A proline set in a helix, one turn beyond a glycine, was the most distinctive residue of the site on the target, the quinol monooxygenase YgiN from Acidobacteriaceae. A minibinder of 79 residues was placed against this site and mutated, and each mutant was compared with its parent, the best design up to that point. All complexes were modeled, so both the structures and the binding outcomes were predictions rather than measurements.

Target sequence: MAEVRVIARAVAREDKADELKALLSGLVVPTRAEAGCVYDDLFESNLPGIFVFNELWQSQAHLDAHAASSHFKQIFGKADQILAEPLEVNLLTAVG

Starting binder sequence: SGEAEFLKKMLELLREAMEKGDYDKARELMQYLFKNAEDDFLQVYKDVDVSKFTDKQVEQMFEQLENLINNIIKKLESQ

Backbone model:
Amino acid sequence: MAEVRVIARAVAREDKADELKALLSGLVVPTRAEAGCVYDDLFESNLPGIFVFNELWQSQAHLDAHAASSHFKQIFGKADQILAEPLEVNLLTAVG
Amino acid sequence: SGEAEFLKKMLELLREAMEKGDYDKARELMQYLFKNAEDDFLQVYKDVDVSKFTDKQVEQMFEQLENLINNIIKKLESQ
């Protein structure tokens, strides 16, 4: 089955950058412990309040299970209070 | 507050287990914390199965929890 590459971009509301950072950081270990997670790395942008996940999953089914997981839903169920815009999720196919 | 005192005690016990390298105790304490914490940000972990964490993942989770719990305690004590 084909691996799935994901970039997810989260933008904090004004004055919520530290809170968003703490919340997203708490997602990293639970996500890495999920079946099929090859890697899940969280980065902070040089632009304030912007965070990016770089992920690789063994299959679409594994990514779908992640998106349905309780910890994913619980964390992103609070995101409307903290995010300035909807979470941007891009599935990637290599071009070069 | 009672929640702040609970969180302080949990952090002390977790820190002690980590210092001893007792990862089984750390998992037990983390699971108890996730089940019993009242703060909204900690309740997001209530269904996380910590038994699946490797010892390295327990160490990484402790580092994240220590920061989060300290911020929650500061918030609770500032009100």
């Amino acid at each position: 089955m084909a691996e799935v590459r994901v970039i997810a971009r989260a933008v904090a509301r004004e004055d919520k950058a530290d809170e968003l950072k703490a919340l997203l950081s708490g997602l990293v270990v639970p996500t890495r412990a999920e079946a099929g997670c090859v890697y899940d790395d969280l980065f902070e942008s040089n632009l304030p309040g912007i965070f990016v996940f770089n992920e690789l999953w063994q299959s679409q089914a594994h990514l779908d299970a992640h998106a349905a997981s309780s910890h994913f839903k619980q964390i992103f169920g609070k995101a409307d209070q903290i995010l300035a815009e909807p979470l941007e999720v891009n599935l990637l196919t290599a071009v070069g | 507050s009672g929640e702040a005192e609970f969180l302080k005690k949990m952090l002390e016990l977790l820190r002690e287990a980590m210092e001893k390298g007792d990862y089984d105790k750390a998992r037990e304490l983390m699971q108890y914390l996730f089940k019993n914490a009242e703060d909204d940000f900690l309740q997001v972990y209530k269904d996380v199965d910590v038994s699946k964490f490797t010892d390295k993942q327990v160490e990484q989770m402790f580092e994240q929890l220590e920061n989060l719990i300290n911020n929650i305690i500061k918030k609770l004590e500032s009100q």

In the starting model, the binder's third helix laid F41, V44 and Y45 across two target helices, one bearing L23 and G26, the other I75 and K78. In the following loop, D47 hydrogen-bonded to target S70, while V48 and F53 met the target proline, P30. The binder's fourth helix brought Q57, M61 and Q64 against the target stretch from S25 to P30.

The first mutant carried F41Y, in the third helix, where the phenylalanine had rested against target E19, L23, K78 and I82. It performed about as well as the parent in silico and was not kept. Its placement on the target was uncertain, so the role of the added hydroxyl could not be read.

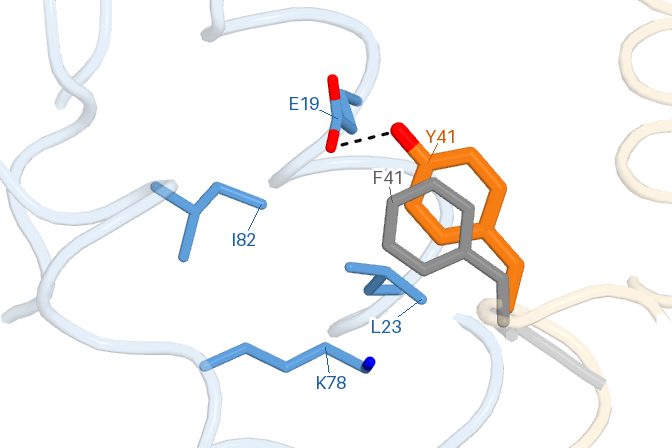
Binder mutation F41Y is shown near target E19, L23, K78 and I82, with the old side chain in gray, the new one in orange and the target residues in blue. The close-ups each come from a single predicted structure, whose polar contacts are dashed; a bond that most other predictions lack is treated as absent in the text.

F41M was next combined with V48T, at a loop valine that had touched target P30 and H71. The pair was predicted to destabilize the complex. No reliable binding geometry emerged. Trading a rigid ring for a flexible chain, or a methyl group for a hydroxyl, could each have weakened nonpolar packing, but the effects were not separated.

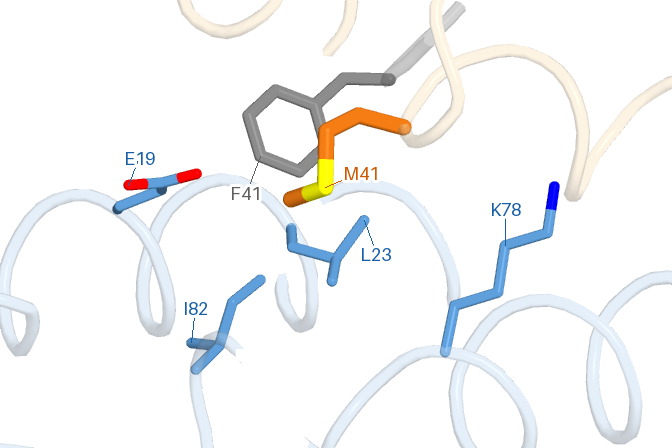
Binder mutation F41M is shown with target E19, L23, K78 and I82.

M61F replaced a fourth-helix methionine that lay on target V29 and P30. This mutant outperformed the parent by a wide margin in silico and became the new parent. F61 touched the same residues, which suggested a better fit to the same patch: a flat ring can cover valine and proline while giving up less conformational freedom than methionine. Elsewhere, binder D40 gained a salt bridge to target K78, Y45 reached target I75, and D47 settled against target H71.

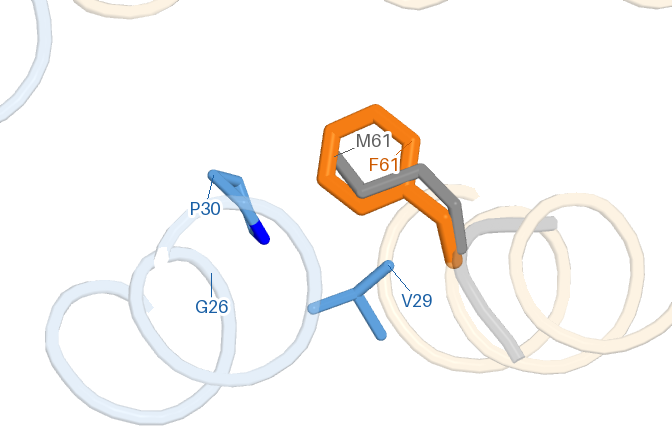
Binder mutation M61F is shown with target G26, V29 and P30.

The next mutant paired D40L with K46R. In the third helix, D40 had formed the salt bridge to target K78, whereas the loop residue K46 only grazed target Q74. A large destabilization was predicted, and the binder could not be placed with confidence. Leucine cannot pair with a lysine's charge, which offered one explanation, although the arginine may also have contributed.

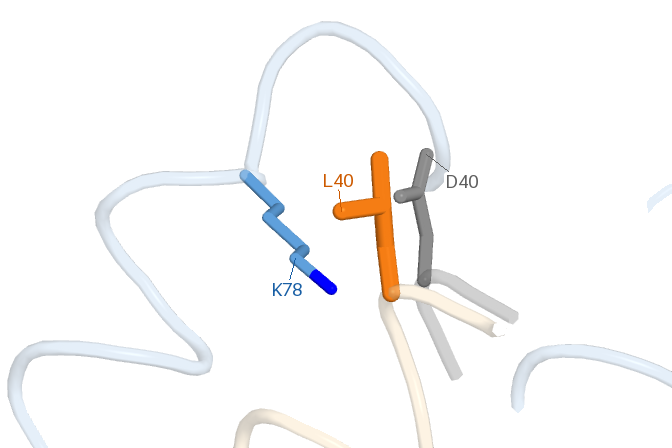
Binder mutation D40L is shown beside target K78.

Q64F altered a fourth-helix glutamine that lay against target S25 and hydrogen-bonded to its backbone. The mutation was predicted to stabilize the complex and was carried forward. F64 gave up the hydrogen bond but covered both S25 and G26. Because glycine has no side chain, it leaves a shallow stretch of helix surface that probably suited a broad ring. Binder Y45 gained a hydrogen bond to the target G26 backbone, and the V44 backbone gained one to target Q74. The D40 salt bridge was among the contacts lost, so it was apparently dispensable here.

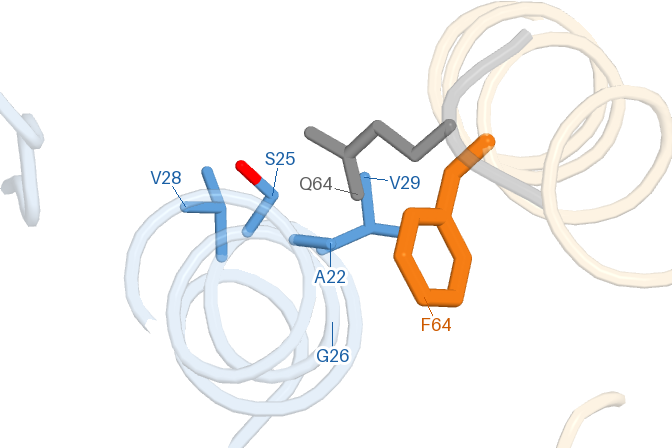
Binder mutation Q64F is shown with target A22, S25, G26, V28 and V29.

F41Y was then tried in this parent, where F41 touched target L23 and K78. Predicted stability was essentially unchanged, and the parent was retained. The tyrosine kept that packing and hydrogen-bonded to target E19, but binder V44 lost its contact with target H71 and its backbone bond to Q74. The gain and the losses may have offset one another.

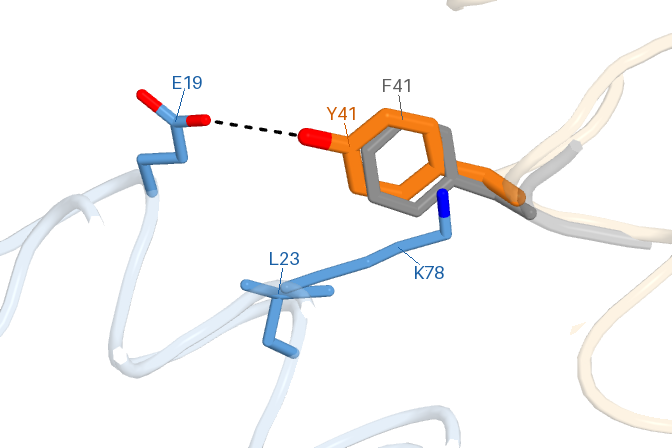
Binder mutation F41Y is shown with target E19, L23 and K78.

In the loop, F53L replaced a ring that spanned target V29, P30 and A33. The mutant underperformed in silico. Leucine only brushed V29 and A33 and no longer reached the proline. Hydrophobic character alone thus seemed insufficient at a position that called for the reach and flat face of phenylalanine.

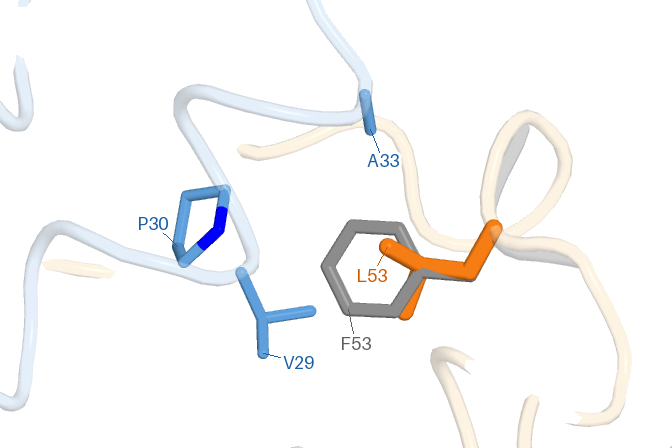
Binder mutation F53L is shown with target V29, P30 and A33.

F41W enlarged the ring that sat on target L23 and K78, and the prediction was a less stable complex. Tryptophan met the same partners, so the contacts did not explain the loss. The bulkier indole may simply have fitted less comfortably.

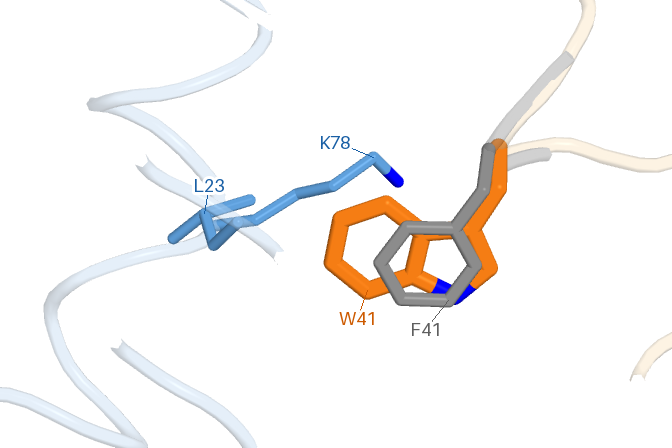
Binder mutation F41W is shown with target L23 and K78.

A37S, in a loop, and L68Q, in the fourth helix, changed residues that had no consistent contact with the target. In silico the mutant roughly matched the parent, and neither mutation was kept. S37 still made no steady contact, and Q68 just skimmed target A22. Both positions appeared peripheral, although binder F41 lost its packing against target K78 and V44 lost its backbone bond to target Q74.

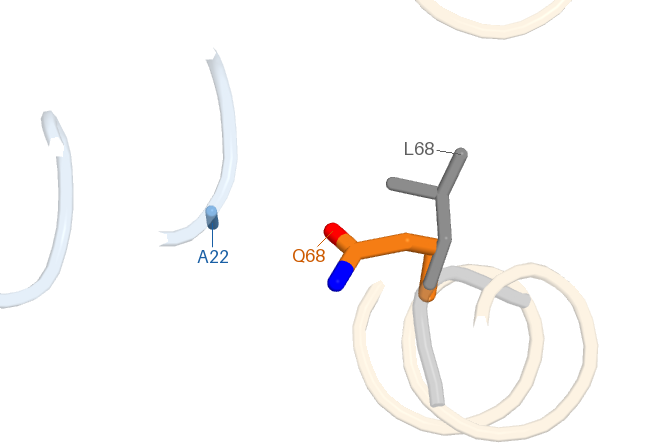
Binder mutation L68Q is shown beside target A22.

Another mutant joined F53Y, at the ring covering target V29, P30 and A33, with Q60N, at a fourth-helix residue in light contact with target V29 and R32. It underperformed badly in silico. Y53 kept V29 and A33, but both it and binder V48 lost contact with P30, while N60 brushed only V29. A hydroxyl on this nonpolar patch may have displaced the loop from the proline, though the shortening at position 60 could not be excluded as a cause.

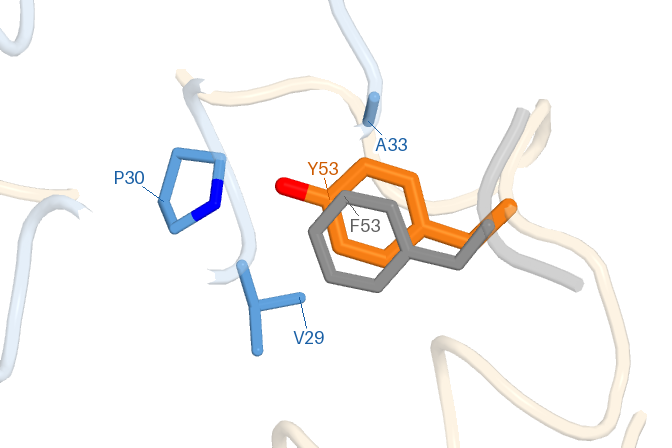
Binder mutation F53Y is shown with target V29, P30 and A33.

F41M and F53N together exchanged the ring on target L23 and K78 and the ring on target V29, P30 and A33. They were predicted to destabilize the complex severely, and modeling gave no dependable arrangement of the two proteins. A small polar amide was probably a poor match for the proline patch, but F41M had also appeared in an earlier unfavorable pair and may have shared the responsibility.

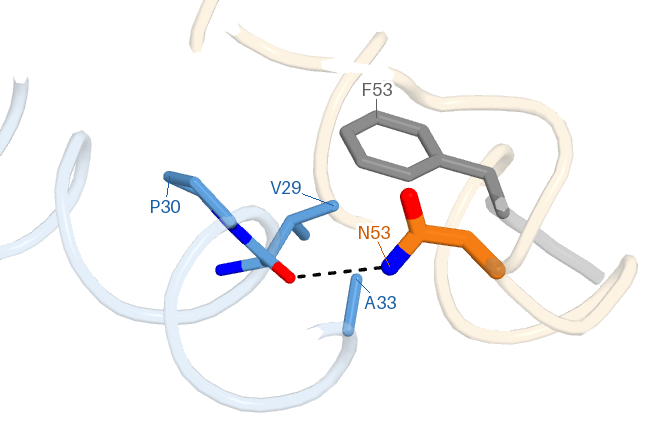
Binder mutation F53N is shown with target V29, P30 and A33.

F53R and Q60K put positive charges in place of the ring over target P30 and the glutamine that grazed target V29 and R32. This mutant fell far below the parent in silico. Its contacts could not be assigned reliably. Burial of a charge on a nonpolar surface and repulsion from target R32 were both plausible costs.

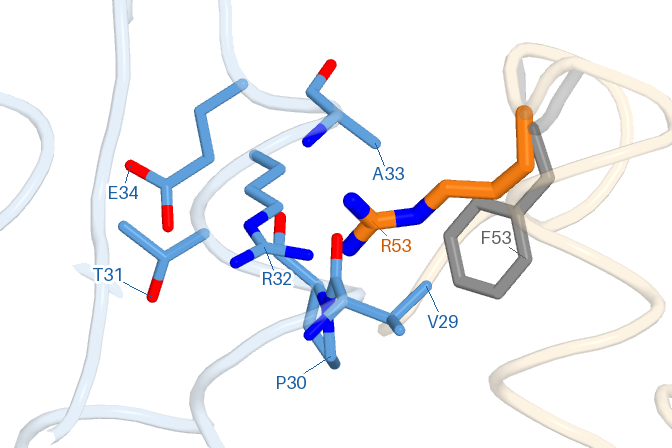
Binder mutation F53R, laid onto the parent's pose, is shown with target V29, P30, R32, A33 and E34.

G2E, at a first-helix glycine with no steady target contact, was combined with F41Y, at the ring on target L23 and K78. The combination was predicted to stabilize the complex, and both mutations passed into the new parent. Y41 kept its packing and again hydrogen-bonded to target E19, while E2 made no lasting contact. Binder Y45 regained target I75 and D47 lay against target H71 and Q74, although the hydrogen bonds made by V44 and Y45 disappeared. Since F41Y alone had been neutral, the gain seemed to depend on E2, for reasons the contacts did not reveal.

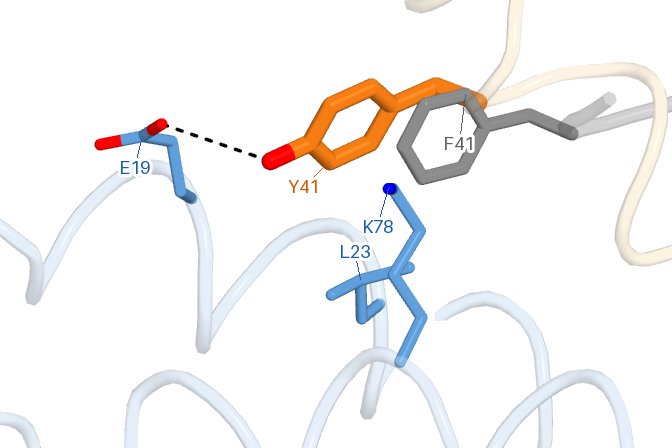
Binder mutation F41Y is shown among target E19, L23 and K78.

Y41F removed the hydroxyl bonded to target E19 while leaving binder E2 in place. The mutant underperformed its parent in silico, so tyrosine stayed. F41 rested against target E19, L23 and K78 without the hydrogen bond, and binder D47 lost touch with target Q74. This reversal isolated a contribution from the tyrosine in the E2 background, plausibly through its bond to E19.

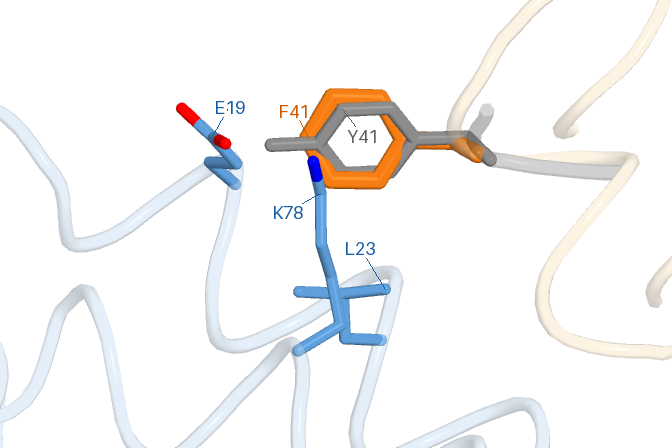
Binder mutation Y41F is shown with target E19, L23 and K78.

F53Y and F61V changed both of the rings that lay on target V29 and P30, the first of which also reached A33. The complex was predicted to be much less stable, and no trustworthy placement was found. Valine probably lacked the reach of F61, and tyrosine at position 53 had already accompanied one large loss, but neither mutation was tested alone.

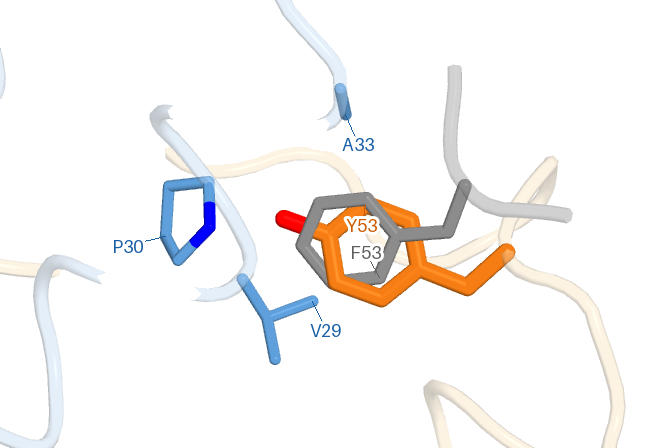
Binder mutation F53Y is shown near target V29, P30 and A33.

V48D and F64N introduced polar side chains where the loop valine had touched target P30 and the fourth-helix ring had covered target S25 and G26. In silico, the mutant greatly underperformed the parent, and its binding geometry was unresolved. A carboxylate beside proline would be costly to strip of water, and asparagine would cover less of the glycine surface. Either could have contributed.

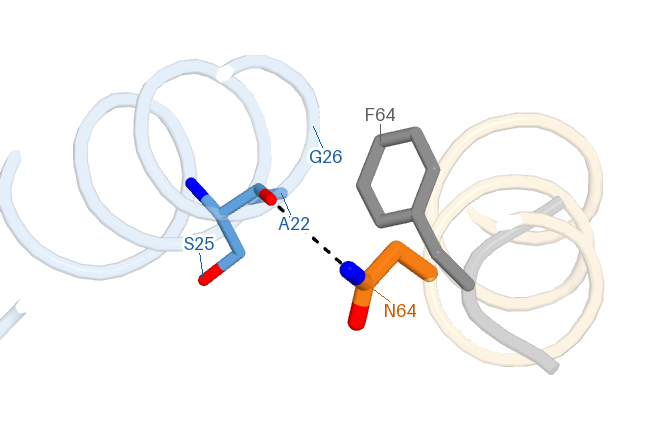
Binder mutation F64N is shown with target A22, S25 and G26.

The best design overall therefore carried G2E, F41Y, M61F and Q64F. It far outperformed the starting binder in silico, and its interface was modeled with confidence.

Final binder sequence: SEEAEFLKKMLELLREAMEKGDYDKARELMQYLFKNAEDDYLQVYKDVDVSKFTDKQVEQFFEFLENLINNIIKKLESQ

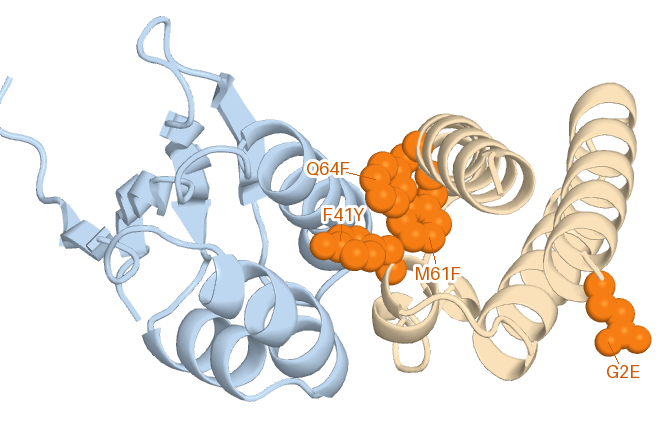
The final complex is shown with the target in pale blue, the binder in pale orange and the side chains that differ from the start as orange spheres.

The predictions favored, above all, aromatic cover for the target helix running from S25 to A33. Binder F61 on target V29 and P30 gave the largest gain, F64 added packing over target S25 and G26, and F53 was preferred to leucine across target V29, P30 and A33. At binder position 41, a single aromatic ring suited target L23 and K78, with tyrosine bonding to E19 and coming out ahead only alongside binder E2. Binder V44, Y45, V48 and Q57 completed the packing, and D47 supplied a hydrogen bond to target S70.

The predictions disfavored tryptophan at binder position 41 and leucine at 53. On the less direct evidence of paired mutations, they also argued against methionine at 41, leucine at 40, valine at 61, and polar or charged side chains at 48, 53 and 64, where the binder faced the target's proline and glycine.